Side-chain swaps in a nanobody directed at a bacterial YdeI-type protein

The target is a bacterial protein, or possibly one domain of it, of the bacteriocin-protection, YdeI or OmpD-associated family. Its site is a patch of strands and loops. The binder is a nanobody of 116 residues.

Target sequence: MSKKVTFDAVIIQHGNMNAGYVKFPYDVQELYGVKGQVKVKALIDGKVTYRGSLAKMATPFHVLGITQAIRKELGKELGDTIHIVLEQDKEPREVILPQEVIALFSKHPKAKAFFDKLSYTDRKEYIVWITSAKREETKQNRLNLLIEKLENGRKLNDK

Starting nanobody: EVQLVESGGGLVQAGGSLRLSCAASGSISGAFAMGWYRQAPGKQRVVVASILGDGTIYYSNSVKGRFTISRDNAKNTVYLQMNSLKPEDTAVYYCWLLDLEFEQYWGQGTQVTVSS

Here is the predicted structure of the unmutated complex.
Amino acid sequence: MSKKVTFDAVIIQHGNMNAGYVKFPYDVQELYGVKGQVKVKALIDGKVTYRGSLAKMATPFHVLGITQAIRKELGKELGDTIHIVLEQDKEPREVILPQEVIALFSKHPKAKAFFDKLSYTDRKEYIVWITSAKREETKQNRLNLLIEKLENGRKLNDK
Amino acid sequence: EVQLVESGGGLVQAGGSLRLSCAASGSISGAFAMGWYRQAPGKQRVVVASILGDGTIYYSNSVKGRFTISRDNAKNTVYLQMNSLKPEDTAVYYCWLLDLEFEQYWGQGTQVTVSS
């Protein structure tokens, strides 16, 4: 049974690294019936949507990673407190492709093949980059760059 | 892209020992965690042991005192020394890495079979 939970948590710094996580305060097996990792969706501080995983590292608790990108979007730093509304994410983790990208991939099978090998996160970054363009000229330039980058085996953040 | 390659699995009698190795390829300047999961037939894949980037080590209760995880930073390799093996330890053992973006990487798995 998927159950929505709400909690506050401190973003814990991992050692001296620029990496942060929160401790999940509930028993995941009791809550979701799963012993291992659980895919979740979260709304943080009422404004940032995050799809991630509760990870267990042989600890008595699960953790949720609060990445640098999420911290930047929140305007928060390591050591800050955040408010989390979270539930199990039962939807498949597929990136919905705009029709323009689908059409473009049909003409560029090498680019599509490389794109399909990327992680969910890397695929999402490309698509968000395309859809965030405010002008049609910018969108078209990004579509052309998408093909060029993918045919050269590159992620968006590589350049 | 991180590739993980396990080795050291095999068939062993109960009470015996095996040492698993996991070599990571690619650029890993730091990982949030590396470790081992296992999946017995018909069961969920579950964590066995982990070593965090700061050196902190965790074990599942079922292997504490019998298994030892260690890391060789120069070789980008994680080891699992498995002593006092029991038939219940029979599983496919997967090397696992969680990077600083919380992306998970898995090896292909290595079979460990413990006969009574």

Residues are numbered sequentially along each chain, without an antibody numbering scheme. Every structure and every effect on binding described here is computed, not measured.

At the start, the binder's Phe32 in CDR1 and Leu52 in CDR2 rest against the target's His14 and Met57, while CDR3 reaches the target's Gln37 and Gly65. Framework residues add hydrogen bonds to the target's backbone. Each variant is made from the running best and compared with it.

1. Bottom line on S50W+D54N: poorer predicted binding. In the starting CDR2, Ser50 lies against the target's Met57 and hydrogen-bonds to its backbone, while Asp54 touches the target's Gly15. The variant cannot be placed reliably on the target. Tryptophan may be too large for the serine's space, but the loss of the aspartate's charge could also matter. The starting design remains the running best.

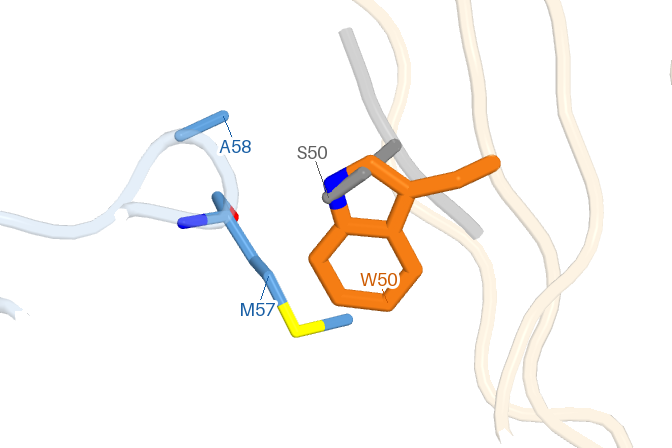
S50W beside the target's Met57 and Ala58, with the old side chain gray, the new one orange and target residues blue. In every panel, a dashed line is a polar contact in that particular model; only those that persist from model to model count as bonds in the text.

2. L52Y+Y58Q is likely an improvement, and it becomes the running best. Both CDR2 positions keep their target partners: His14 and Met57 for Tyr52, and Ala58 and Thr59 for Gln58. Nearby, the binder's Phe32 gains contact with the target's Met17 and Ala19, and the hydrogen bond from the binder's Ser50 moves to the backbone of the target's Ala58. The backbones of the binder's Phe32 and Gly53 stop bonding to the target's His14. Broader packing may outweigh that loss, though neither swap can be credited alone.

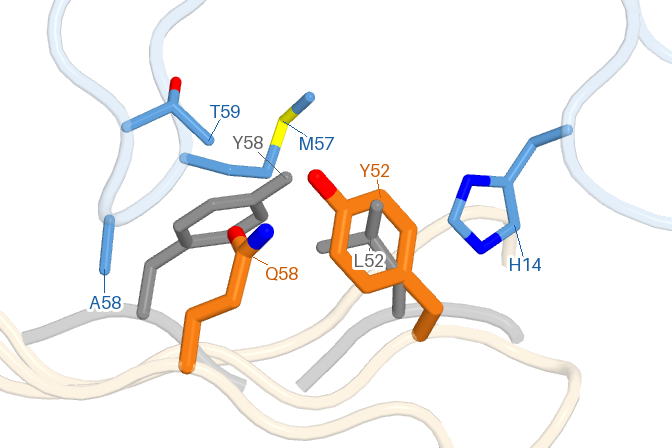
L52Y and Y58Q with the target's His14, Met57, Ala58 and Thr59.

3. With L98V+E103R, the binder is predicted to hold the target more firmly, and both CDR3 swaps are kept. Leu98 touches the target's Ala55, whereas the shorter valine has no lasting contact, and position 103 has none with either charge. Elsewhere, the binder's Ala33 now meets the target's Met57, and its Trp96 meets the target's Lys56. The benefit may therefore be indirect, arising from a closer fit of neighboring residues.

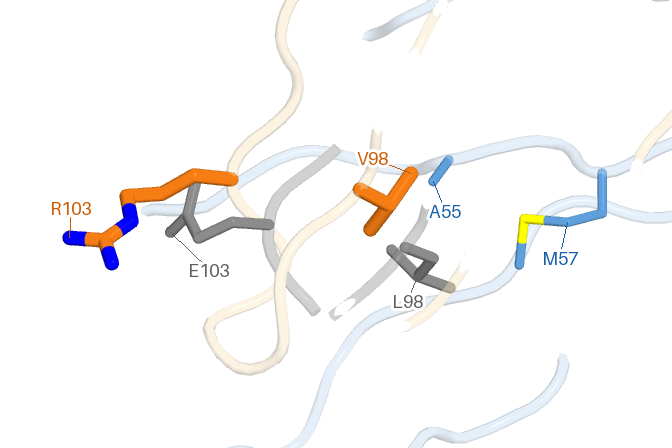
L98V and E103R with the target's Ala55 and Met57.

4. Bottom line on S50Y+D54Q: much poorer predicted binding. In the running best, Ser50 fits against the target's Met57 and bonds to the backbone of its Ala58, while Asp54 bonds to the target's His14. No dependable complex emerges for the variant. As in the first variant, a large ring replaces the serine and a neutral amide replaces the acid, so the effects remain entangled.

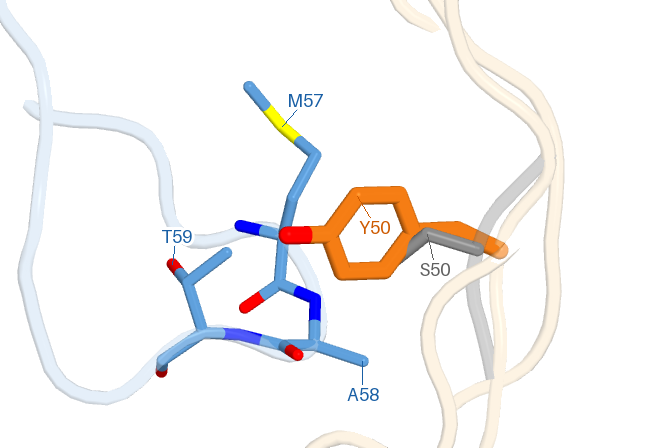
S50Y laid onto the earlier design's pose, near the target's Met57, Ala58 and Thr59.

5. F102L is likely a major setback. The ring of Phe102, in CDR3, covers the target's Ala19, Gly20, Tyr21 and Gly65, and with leucine the binder's position becomes uncertain. Glycines leave the backbone exposed, which plausibly suits a flat aromatic face better than a branched aliphatic group.

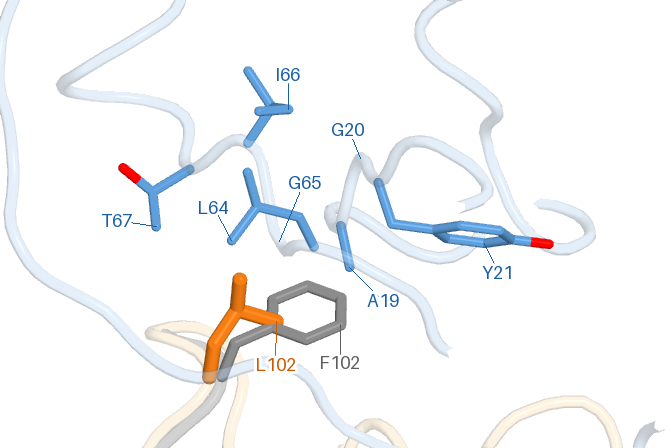
F102L laid onto the earlier design's pose, near target residues including Ala19, Gly20, Tyr21 and Gly65.

6. With I57T, the binder is expected to grip the target more firmly, making this the new running best. Neither isoleucine nor the more polar threonine at this CDR2 position stays in touch with the target. In the binder's framework, Trp106 gains a hydrogen bond to the target's Gln37, and Gln44 loses contact with the target's Val34. The contacts do not explain how the swap produces these shifts.

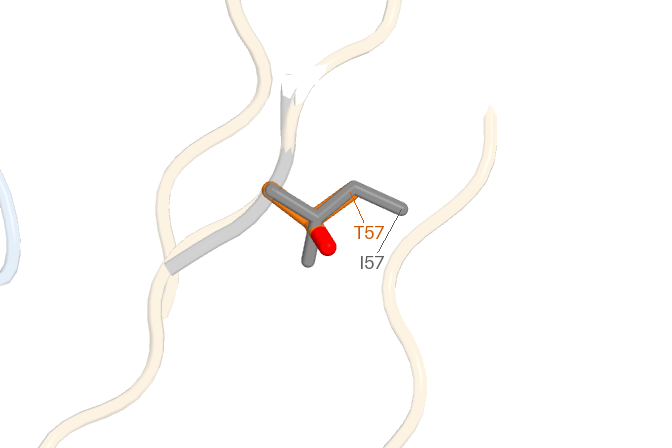
I57T, with no target residue near enough to be drawn.

7. Bottom line on G53W: far weaker predicted binding. Gly53 in CDR2 only grazes the target's Met17, and the tryptophan variant has no well-defined placement. Glycine needs little room and permits backbone angles that other residues resist, and the loop may depend on either property.

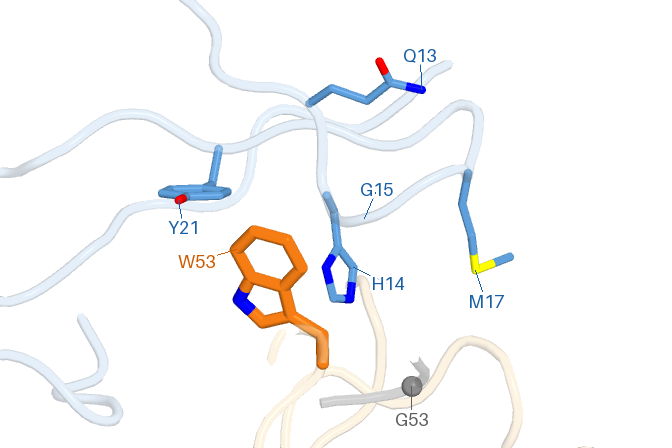
G53W among the target's Gln13, His14, Gly15, Met17 and Tyr21.

8. A31L+G53W is likely a large step backward. Ala31 in CDR1, like Gly53, just brushes the target's Met17, and enlarging both leaves the complex unresolved. Because G53W alone is already very damaging in the predictions, the result says little about Leu31, except that it offers no rescue.

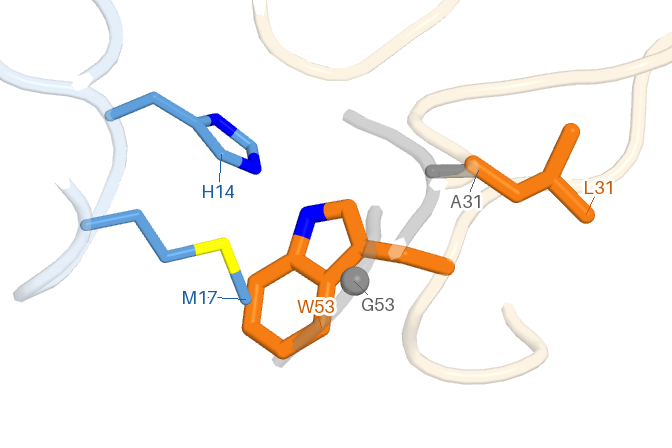
A31L and G53W beside the target's His14 and Met17.

9. With T56P, the modelled binder holds the target much less firmly. The hydroxyl-bearing Thr56 in CDR2 hydrogen-bonds to the target's His14, whereas proline makes no persistent contact. The bond between the binder's Trp106 and the target's Gln37 also disappears. Proline lacks both a hydroxyl and a backbone NH, so it probably removes a useful polar link and may also distort the loop.

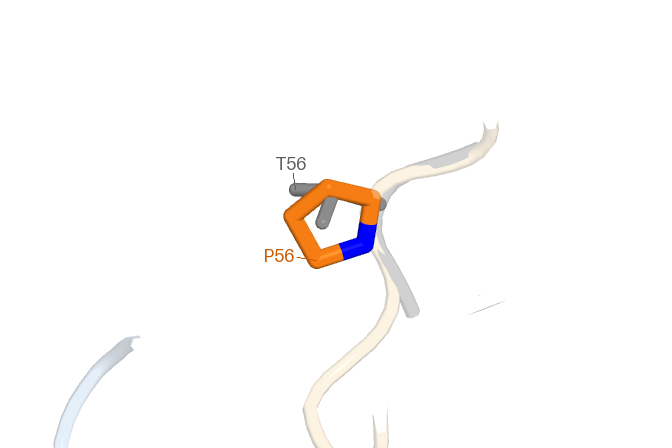
T56P, with the old binder laid onto the new pose and no target residue close enough to draw.

10. Bottom line on G53W+T56P: a steep fall in predicted binding. The pair replaces the glycine beside the target's Met17 and the threonine bonded to its His14, and no credible arrangement is found. Each swap is unfavorable alone, and neither appears to compensate for the other.

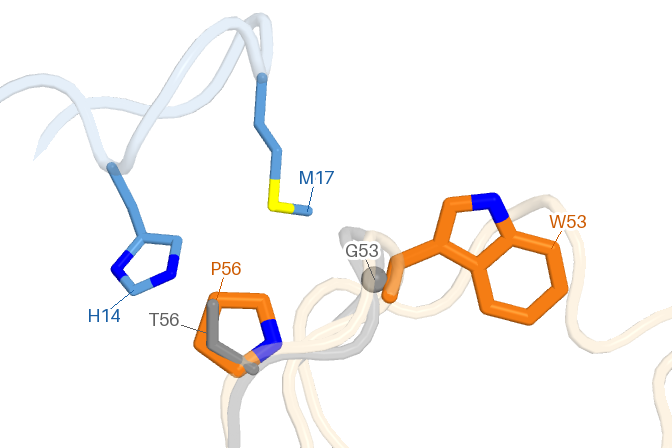
G53W and T56P laid onto the earlier design's pose, near the target's His14 and Met17.

11. A33K is likely a severe setback. The methyl group of Ala33, in CDR1, rests on the target's Met57, while the lysine variant cannot be positioned with confidence. A long, charged chain is presumably a poor match for this close, nonpolar contact.

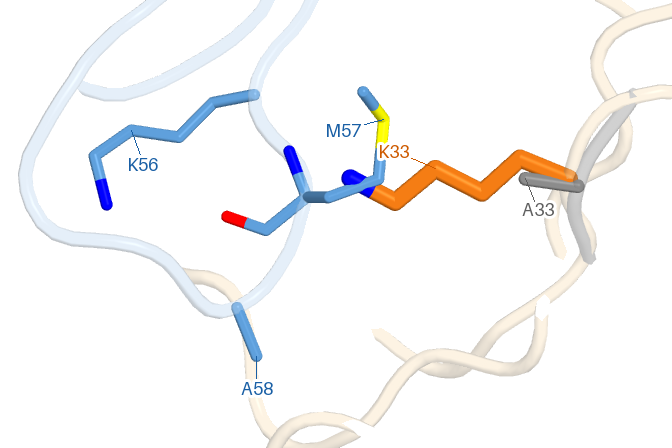
A33K laid onto the earlier design's pose, by the target's Lys56, Met57 and Ala58.

12. With G53P+Q104E, the predicted hold on the target is far looser. Gln104 in CDR3 lies against the target's Gln37 and Ala55 and bonds to the backbone of its Leu54, while Gly53 skims the target's Met17. The variant's contacts cannot be established. Glutamate lacks the amide's ability to donate a hydrogen bond, and proline restricts the backbone where glycine leaves it free, so either could be responsible.

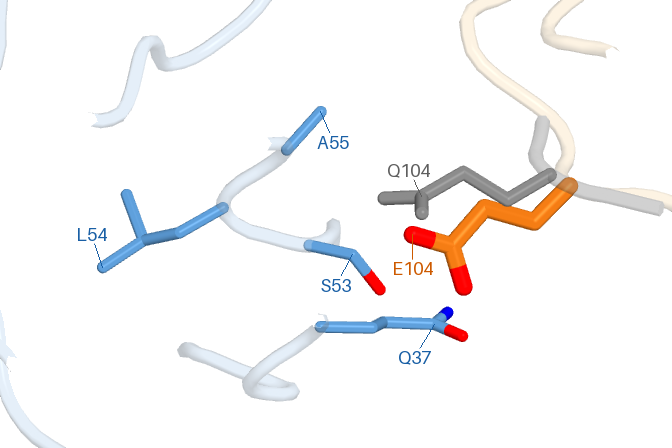
Q104E laid onto the earlier design's pose, with the target's Gln37, Ser53, Leu54 and Ala55.

13. Bottom line on S50I: greatly reduced binding in the prediction, with no trustworthy placement. Here Ser50 changes alone. Isoleucine might seem a good partner for the target's Met57, but it adds bulk and removes the hydroxyl that can bond to the backbone of the target's Ala58. Together with the tryptophan and tyrosine variants, this suggests that the position needs a small polar residue.

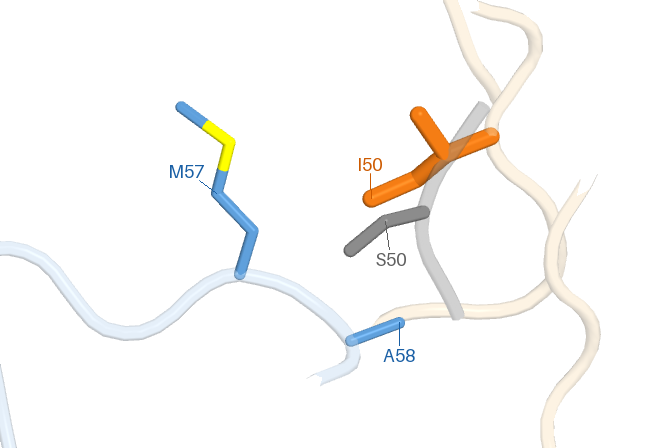
S50I next to the target's Met57 and Ala58.

14. F102I is likely a substantial loss. The ring lying over the target's Ala19, Gly20, Tyr21 and Gly65 is again removed, and again no clear binding arrangement remains. Isoleucine and leucine are both hydrophobic, so the size and flatness of phenylalanine seem to be what matters.

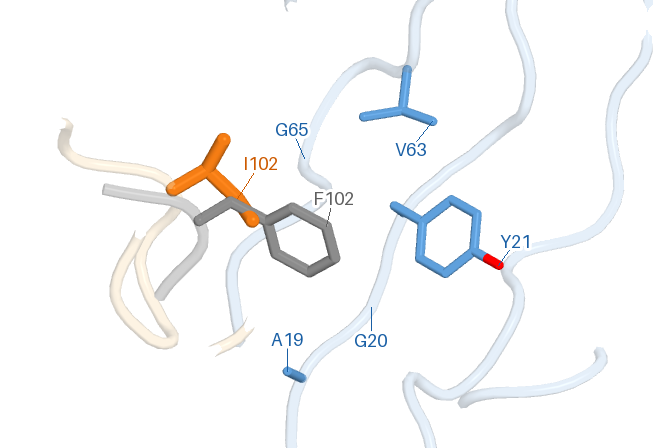
F102I with the target's Ala19, Gly20, Tyr21, Val63 and Gly65.

15. With F32T+Y52R, the binder is computed to hold the target much more weakly. Phe32 spans the target's His14, Met17, Ala19, Tyr21 and Met57, and Tyr52 joins it on His14 and Met57. A small polar residue and a charged one probably cannot replace this aromatic packing. The variant's placement is uncertain, and the share of each swap is unknown.

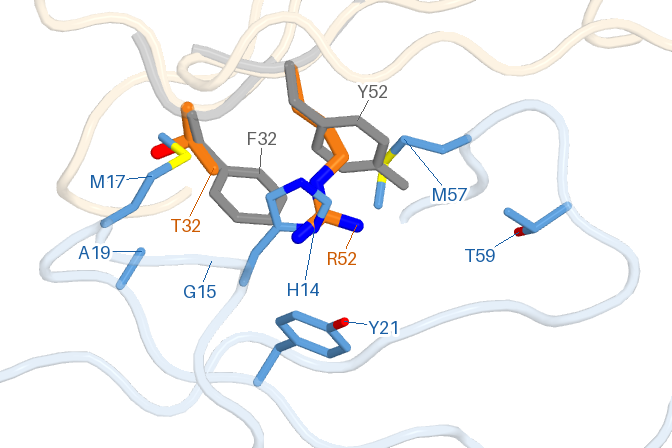
F32T and Y52R laid onto the earlier design's pose, near target residues including His14, Met17, Tyr21 and Met57.

16. Bottom line on A31L+F32M: markedly poorer predicted binding, without a reliable model of the complex. Methionine keeps position 32 nonpolar but may not fill the space that the ring occupies among the target's His14, Met17, Ala19, Tyr21 and Met57. Leucine in place of Ala31 could also crowd the target's Met17, so the loss cannot be assigned to one swap.

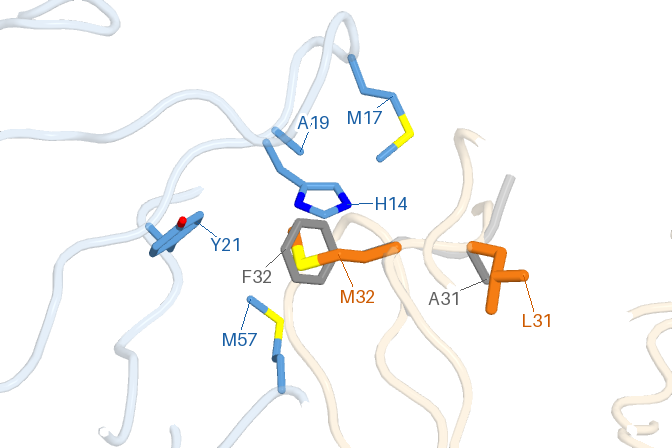
A31L and F32M with the target's His14, Met17, Ala19, Tyr21 and Met57.

The best design overall is variant 6, which carries L52Y+I57T+Y58Q+L98V+E103R. Its interface is modelled with confidence, and its predicted binding is far better than that of the starting nanobody.

Final nanobody: EVQLVESGGGLVQAGGSLRLSCAASGSISGAFAMGWYRQAPGKQRVVVASIYGDGTTQYSNSVKGRFTISRDNAKNTVYLQMNSLKPEDTAVYYCWLVDLEFRQYWGQGTQVTVSS

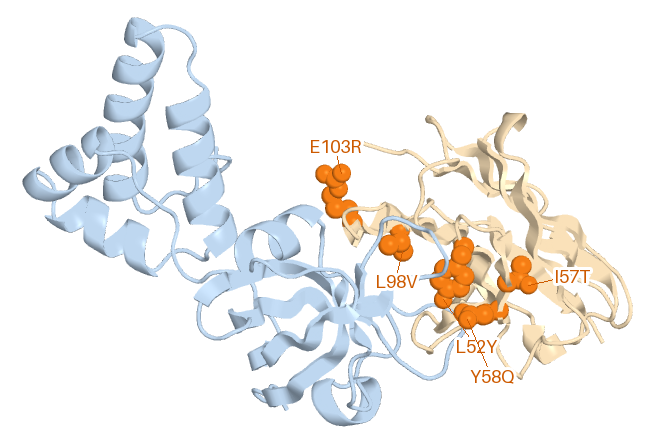
The whole final complex, with the target pale blue, the binder pale orange and the side chains that differ from the start as orange spheres.

The predictions favor a binder that surrounds the target's Met57 with nonpolar surface, supplied here by Phe32, Ala33, Val47, Tyr52 and Trp96. They favor a flat aromatic ring at binder position 102, over the target's Ala19, Gly20, Tyr21 and Gly65, and probably another at position 32, although that one is only changed in combination. Binder positions 33, 50 and 53 do best with small residues: alanine, serine and glycine, respectively.

Polar side chains complete the modelled interface. The binder's Asp54 and Thr56 bond to the target's His14, and its Trp106 to the target's Gln37, while its Tyr37, Gln44, Ser50 and Gln104 bond to the target's backbone. Among these, only Ser50 and Thr56 are swapped alone, and both appear worth keeping. The changes to avoid are bulk at binder positions 50 and 53, lysine at 33, proline at 56 and aliphatic substitutes at 102. The predicted gains come instead from swaps that preserve the existing partners or lie at the margins of the interface.